# Mutating a nanobody against the plasmid maintenance system killer protein

Target, plasmid maintenance system killer protein: MQMRAFAKLNAIDAAIHLKDLHLPPSNRFEALKGERKEQYSIRINDRWRICFEWRNGNAEEVEIVDYH

Starting nanobody (the binder), numbered sequentially along the chain: QVQLQESGGGLVQAGGSLRLSCAASGSTFTFDVMGWYRQAPGKQRELVAVISSRDADYADSVKGRFTISRDNAKNTVYLQMDSLRPEDTAVYYCNAFRLSGRIRSYWGQGTQVTVSS

Predicted complex (target, then binder):
Amino acid sequence: MQMRAFAKLNAIDAAIHLKDLHLPPSNRFEALKGERKEQYSIRINDRWRICFEWRNGNAEEVEIVDYH
Amino acid sequence: QVQLQESGGGLVQAGGSLRLSCAASGSTFTFDVMGWYRQAPGKQRELVAVISSRDADYADSVKGRFTISRDNAKNTVYLQMDSLRPEDTAVYYCNAFRLSGRIRSYWGQGTQVTVSS
């Protein structure tokens, strides 16, 4: 789990455009709603996601979140 | 100006040991997560080991032989490499993240590890 999370952090940091994170499809990239409106997420595994804001070409306020 | 610098690489016989260090300079903060990558000539860079505040994880190819650790007071991460094999020959790169605010990734320049048979 930590290995995959670390690799995904590098993918987020390397992205030039937000849309780059739609690939690979296993990222299950989504724009979040409700409490996390204006945030996005990509999948680490069935339980964990990385949530973040996207501002001026950079990810901000990155956190690893338990999605149950 | 945050800079990461690896040291401790070199030439060693199979079965031997090396300890890599990666020291951060210019940092006013402790990194959230740190790790080691390696890249052999002509091969893809691969993640070897990672460490957060309490947990470490390893690639299957190095489990039981390599140990990652960190010293937050010195802002340094270590990789103890035991039972070295020729296939461990690579340039080893230190990589660290600050996650608060804008995500920031930091990379060292690499240190060569060569394991002779």
């Amino acid at each position: 789990m930590q290995m995959r999370a670390f690799a995904k952090l590098n993918a987020i940091d390397a992205a030039i455009h937000l849309k780059d994170l739609h690939l690979p499809p296993s990222n299950r990239f989504e724009a979040l709603k409700g409490e996390r409106k204006e945030q996005y997420s990509i999948r680490i595994n069935d339980r964990w996601r990385i949530c973040f804001e996207w501002r001026n070409g950079n990810a901000e306020e990155v956190e690893i979140v338990d999605y149950h | 100006q945050v800079q990461l610098q690896e040291s401790g690489g070199g030439l060693v016989q199979a079965g031997g040991s090396l300890r890599l260090s990666c020291a951060a300079s210019g940092s006013t903060f402790t990194f959230d997560v740190m790790g080691w990558y390696r890249q052999a000539p002509g091969k893809q860079r691969e993640l070897v080991a990672v460490i957060s505040s309490r947990d470490a994880d390893y690639a299957d190819s190095v489990k039981g032989r390599f140990t990652i650790s960190r010293d937050n007071a010195k802002n340094t991460v270590y990789l103890q490499m035991d039972s070295l094999r020729p296939e461990d020959t690579a340039v080893y790169y230190c990589n660290a993240f600050r996650l608060s605010g804008r995500i920031r990734s930091y990379w060292g320049q690499g240190t060569q590890v060569t394991v002779s048979s």

All structures and binding outcomes here are computer predictions, not measurements.

Design 1. F97→Y, in CDR3, gave a predicted loss against the starting sequence, the first incumbent. The phenylalanine had rested against target F6, L9 and N10. Tyrosine kept those contacts, reached target D13 and hydrogen-bonded to the side chain and backbone of N10, but binder N95 lost its own bond to N10. The added hydroxyl may have displaced a more useful partner.

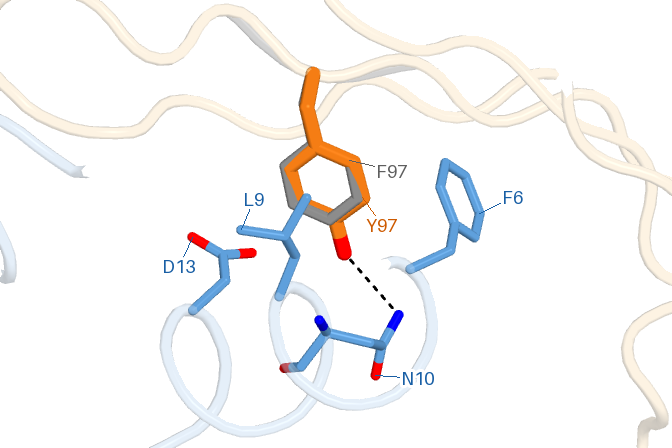
F97→Y near target F6, L9, N10 and D13, with the old side chain gray, the new one orange and target residues blue. The close-ups each come from a single predicted structure, whose polar contacts are dashed; the text follows the consensus of the predictions, so the two can differ.

Design 2. G35→E, in CDR1, produced a large predicted loss. The glycine had only grazed target F6, and the mutant could not be placed reliably on the target. A long, charged side chain probably fitted poorly beside that aromatic ring, where glycine had left room.

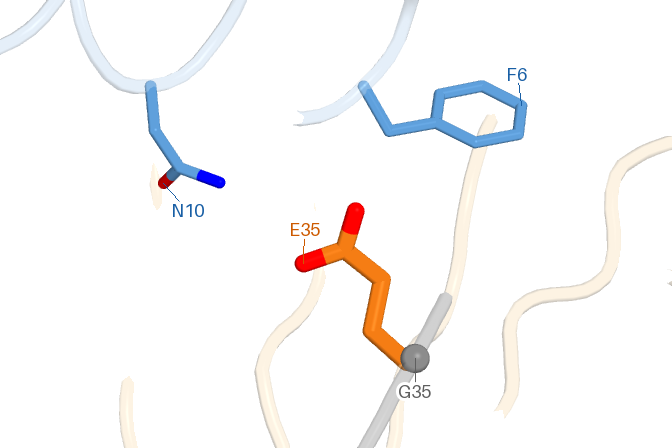
G35→E with target F6 and N10.

Design 3. S105→A, in CDR3, was predicted to be beneficial and became the incumbent. Like serine, alanine lay against target D13, but its backbone now also hydrogen-bonded to that residue. Binder L99 gained a backbone-to-backbone bond with target V62. The serine hydroxyl seemed dispensable, and removing it may have let the loop settle more closely.

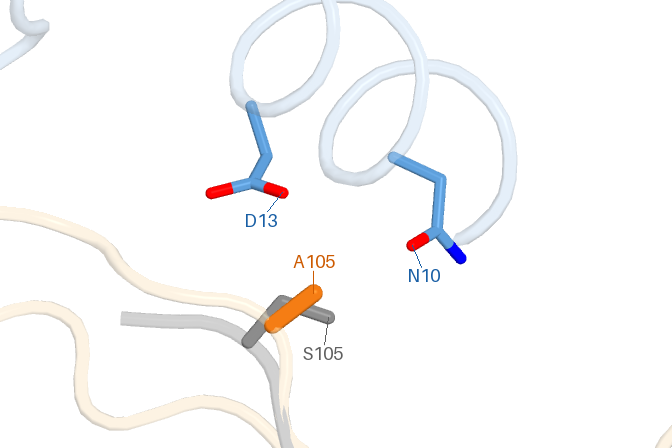
S105→A with target N10 and D13.

Design 4. N95→I, in CDR3, led to a large predicted loss. The asparagine had touched target F6 and hydrogen-bonded to target N10, whereas the mutant yielded no dependable model of the complex. Isoleucine is branched and has no side-chain hydrogen-bonding groups, so it may have crowded the site while depriving N10 of a partner.

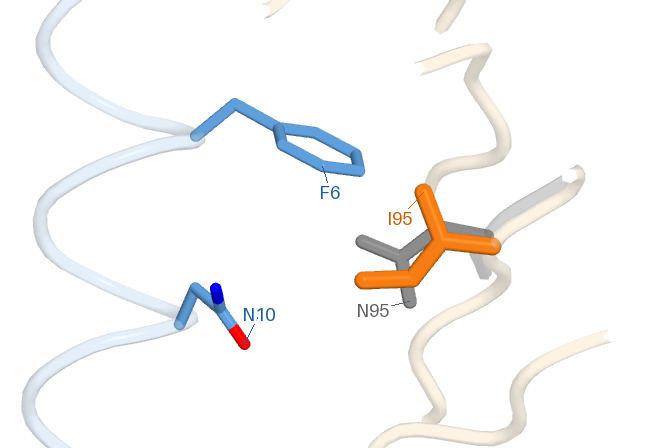
N95→I with target F6 and N10.

Design 5. S100→R, in CDR3, was predicted to be deleterious. Serine and arginine both merely brushed target E61, so the new positive charge found no salt bridge. Meanwhile, neighboring binder L99 lost its backbone bond to target V62, suggesting that the larger residue disturbed the loop.

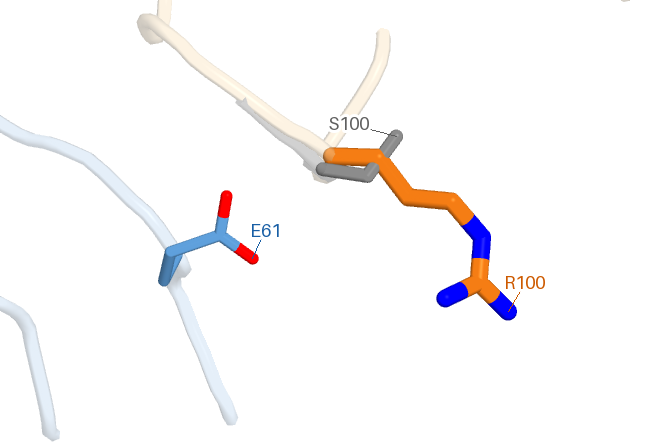
S100→R with target E61.

Design 6. D57→S + L99→M, in CDR2 and CDR3, brought a predicted loss. Serine still touched target M3 but gave up the aspartate's contact with target Q2 and its hydrogen bond to the M3 backbone. Methionine kept the leucine's contacts with target L9 and V62, without the backbone bond to V62. Elsewhere, binder R102 gained a bond to target N58, and binder D55 lost one to the target M1 backbone. Either mutation could have been responsible.

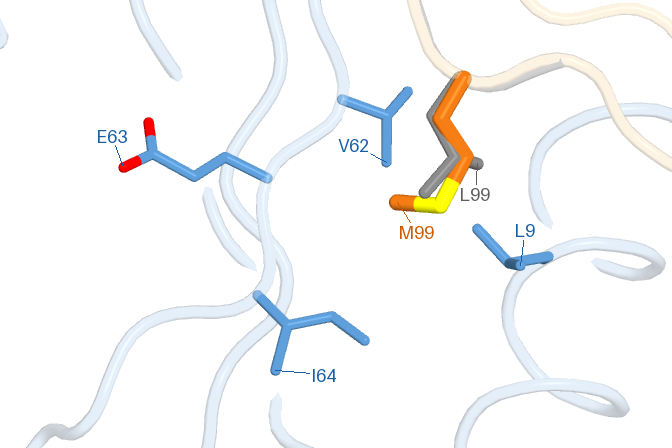
L99→M with target L9, V62, E63 and I64.

Design 7. G35→A + A105→Y resulted in a large predicted loss. In the incumbent, binder G35 had sat at the edge of target F6, and binder A105 against target D13. The mutant's binding position was too uncertain to read contacts from. Both mutations added bulk where a small residue had been, so crowding was plausible at either site.

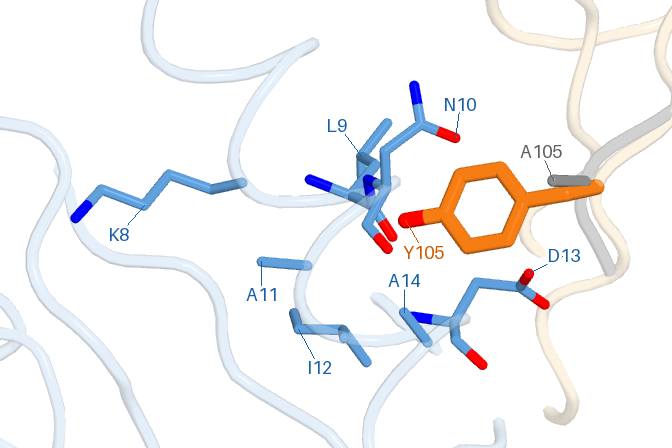
A105→Y laid onto the earlier design's pose, with target residues K8 through A14.

Design 8. M34→Y + F97→I, in CDR1 and CDR3, gave a predicted gain, and both mutations entered the incumbent. Binder position 34 had only marginal contact with target F6 before and after. Isoleucine at 97 kept the ring's hydrophobic contacts with target F6 and L9 but no longer touched target N10. Binder I103 reached target D13, while binder L99 and G101 each lost a hydrogen bond, to target V62 and E61 respectively. A compact nonpolar side chain may have suited position 97, although the pairing left the credit unassigned.

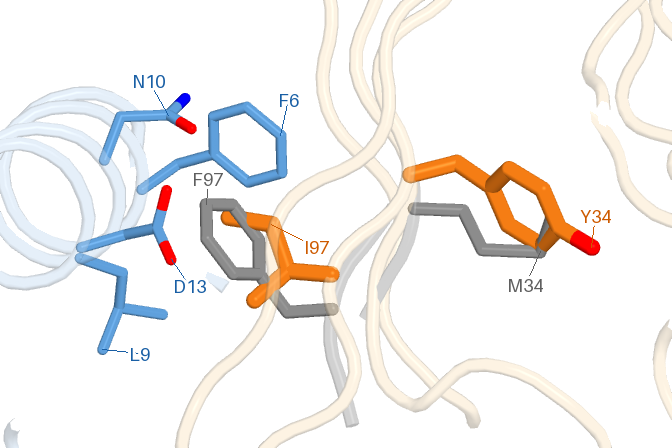
F97→I + M34→Y with target F6, L9, N10 and D13.

Design 9. S52→G + R104→Y, in CDR2 and CDR3, was predicted to be deleterious. Position 52 stayed barely within reach of target M1, and tyrosine lost the arginine's faint contact with target D13. Binder R102 gained a salt bridge to target E60, and binder G101 a backbone bond to target V62. However, binder L99 left V62, and binder I103 lost both its contact and its backbone bond with target A59. The loop seemed to have traded a good fit for a poorer one, though neither mutation was isolated.

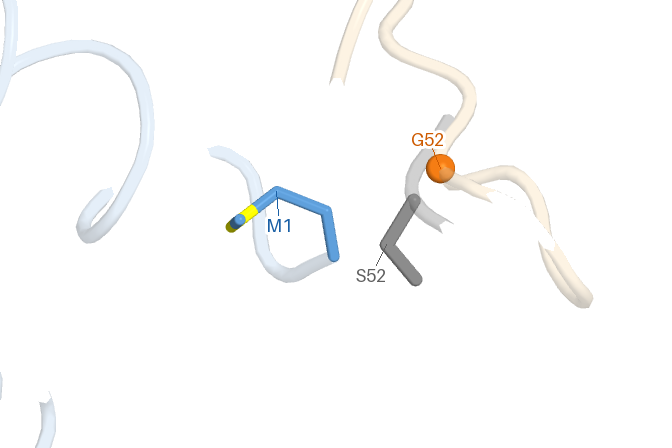
S52→G with target M1.

Design 10. V50→E + A105→H caused a large predicted loss. In CDR2, the valine had nestled against target M1, M3 and F6, while binder A105 had hydrogen-bonded to target D13 through its backbone. No trustworthy complex emerged for the mutant. Burying a charge in that nonpolar patch was a likely cost, but the bulkier histidine could also have contributed.

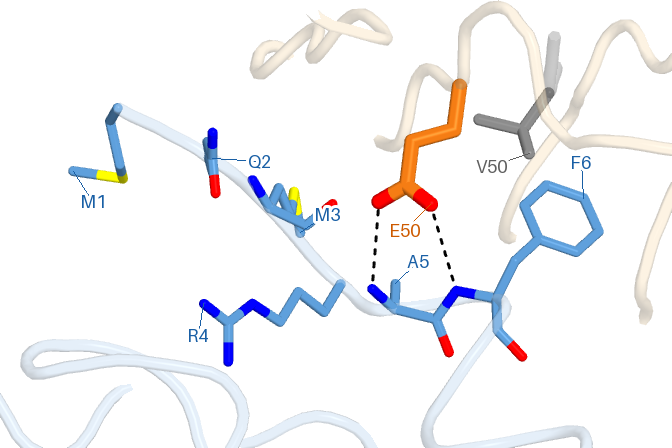
V50→E with target residues M1 through F6.

Design 11. I97→S + I103→L, both in CDR3, gave a large predicted loss. Where isoleucine at 97 had pressed against target F6 and L9, serine only skimmed F6 and N10. Leucine at 103 retained target I12, D13, A59 and V62, including the backbone bond to A59, but also let go of L9. Among other shifts, binder V33 and V50 lost target M1. Uncovering the hydrophobic F6 and L9 surface probably hurt, with the drastic change to serine the stronger suspect.

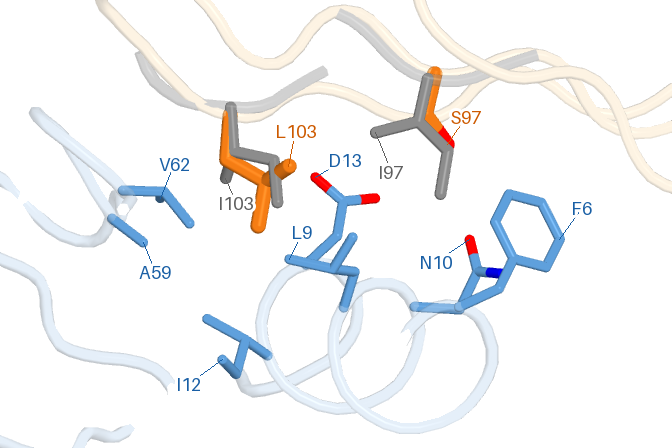
I97→S + I103→L with target F6, L9, N10, I12, D13, A59 and V62.

Design 12. G101→S, in CDR3, was predicted to be strongly deleterious. The backbone bond to target E61 survived, and binder R102 gained contact with target E60, while binder L99 and I103 lost target V62 and D13 respectively. These modest shifts did not explain so large an effect. Glycine may have allowed a backbone bend that serine adopts less easily.

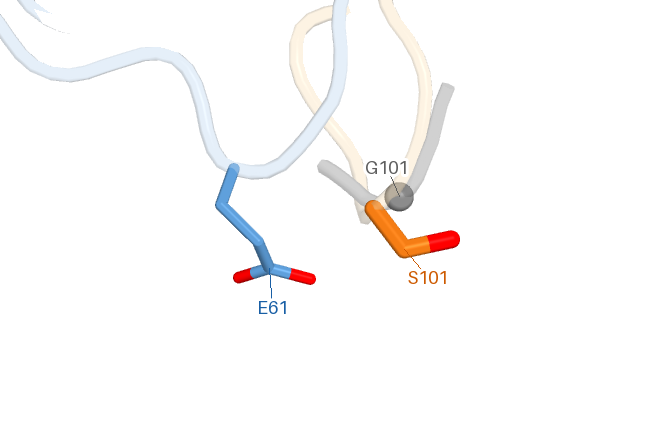
G101→S with target E61.

Design 13. D57→P came out as a predicted loss. Proline stayed against target M3 but lost the aspartate's contact with target Q2 and its bond to the M3 backbone. Binder S52 gained a bond to the target M1 backbone, while binder V50, L99 and I103 each lost some contact. Serine in design 6 had also broken the M3 bond, which suggested that the aspartate helped hold the target's N-terminus.

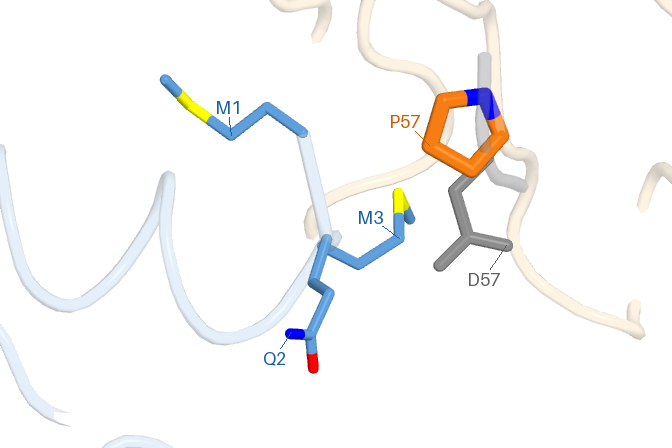
D57→P with target M1, Q2 and M3.

Design 14. R104→D was predicted to be deleterious. The arginine had been just within reach of target D13, and aspartate made no lasting contact. Binder G101 gained a backbone bond to target V62, but binder V50, L99 and R102 lost target M1, V62 and N58 respectively. Reversing the charge near acidic D13 may have been unfavorable, consistent with design 9, which also removed the positive charge.

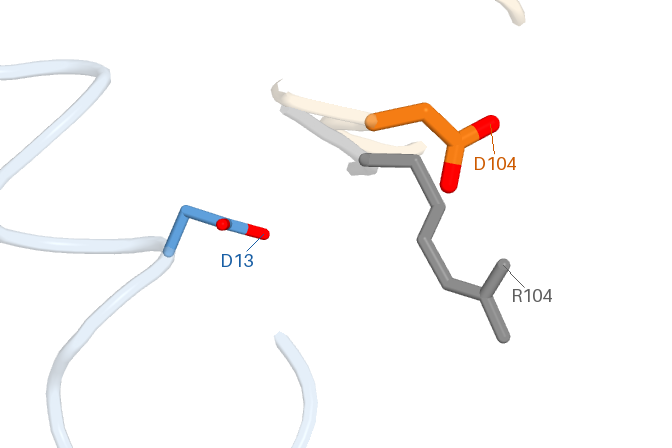
R104→D with target D13.

Design 15. I103→L + R104→K produced a predicted gain, and the pair was carried forward. Leucine again lost target L9 while keeping target I12, D13, A59 and V62 and the backbone bond to A59. Lysine preserved the positive charge and the slight contact with D13. Binder R102 gained target E60, and binder L99 lost target V62. The contacts did not explain the gain or divide it between the mutations, but leucine's tolerance here pointed further toward I97→S as the problem in design 11.

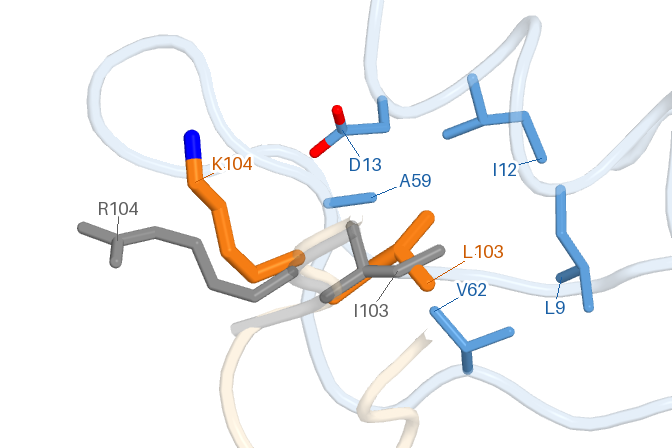
I103→L + R104→K with target L9, I12, D13, A59 and V62.

Design 16. A56→T, in CDR2, was predicted to be neutral, and the incumbent stood. Neither residue made consistent contact with the target, which probably explained why the extra methyl and hydroxyl groups mattered so little.

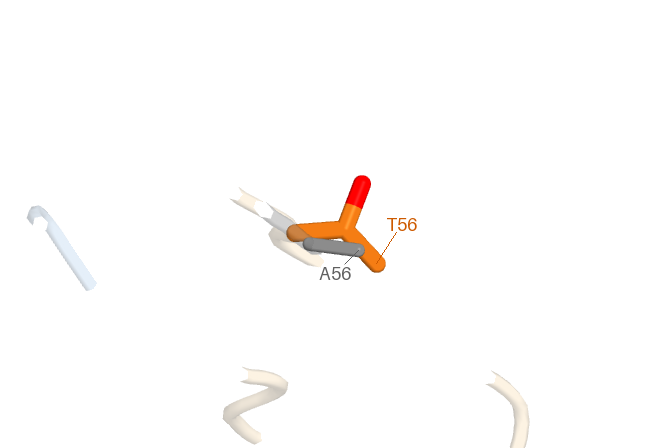
A56→T, with no target residue close enough to be drawn.

Design 17. S52→D was neutral in the prediction and was not kept. Serine had hardly reached target M1, whereas aspartate lay against it and hydrogen-bonded to its backbone. The new bond may only have repaid the cost of drawing a charged group out of water.

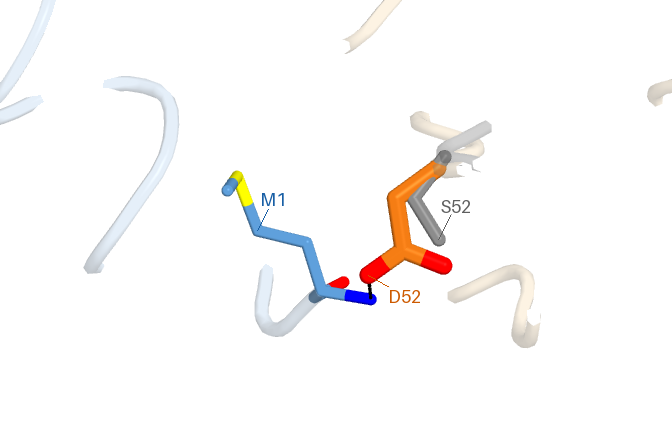
S52→D with target M1.

The best design overall was design 15, a large predicted gain over the start. It carried M34→Y + F97→I + I103→L + R104→K + S105→A, and its interface was modelled with confidence.

Final sequence: QVQLQESGGGLVQAGGSLRLSCAASGSTFTFDVYGWYRQAPGKQRELVAVISSRDADYADSVKGRFTISRDNAKNTVYLQMDSLRPEDTAVYYCNAIRLSGRLKAYWGQGTQVTVSS

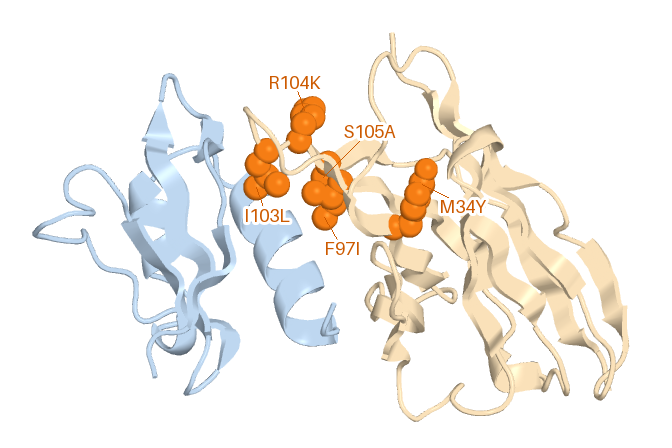
The final complex, with the target pale blue, the binder pale orange and side chains that differ from the start as orange spheres.

The predictions favored a binder that covered the target's hydrophobic M1, M3, F6 and L9 with nonpolar side chains, supplied here by binder V33, L47, V50, I97 and L99. Binder Y37 and N95 bordered F6 while hydrogen-bonding to target N10, and binder D55 and D57 held the backbone of target M1 and M3. The asparagine at 95 and the aspartate at 57 both outperformed the replacements tried.

In CDR3, the predictions favored glycine at 101 and an aliphatic residue at 103, whose backbones paired with target E61 and A59, with binder R102 lying against target N58 and E60. Binder L103 also covered target I12 and V62. Beside target D13, the better designs had a positive residue at 104 and alanine at 105.

The changes to avoid, on these predictions, were glutamate at binder position 35, isoleucine at 95, a hydroxyl-bearing residue at 97, arginine at 100, serine at 101, proline at 57 and aspartate at 104. Charge at 50 and bulk at 105 were also suspect, although tested only in pairs. Extra hydrogen bonds or salt bridges did not reliably improve predicted binding, especially when existing contacts were lost in exchange.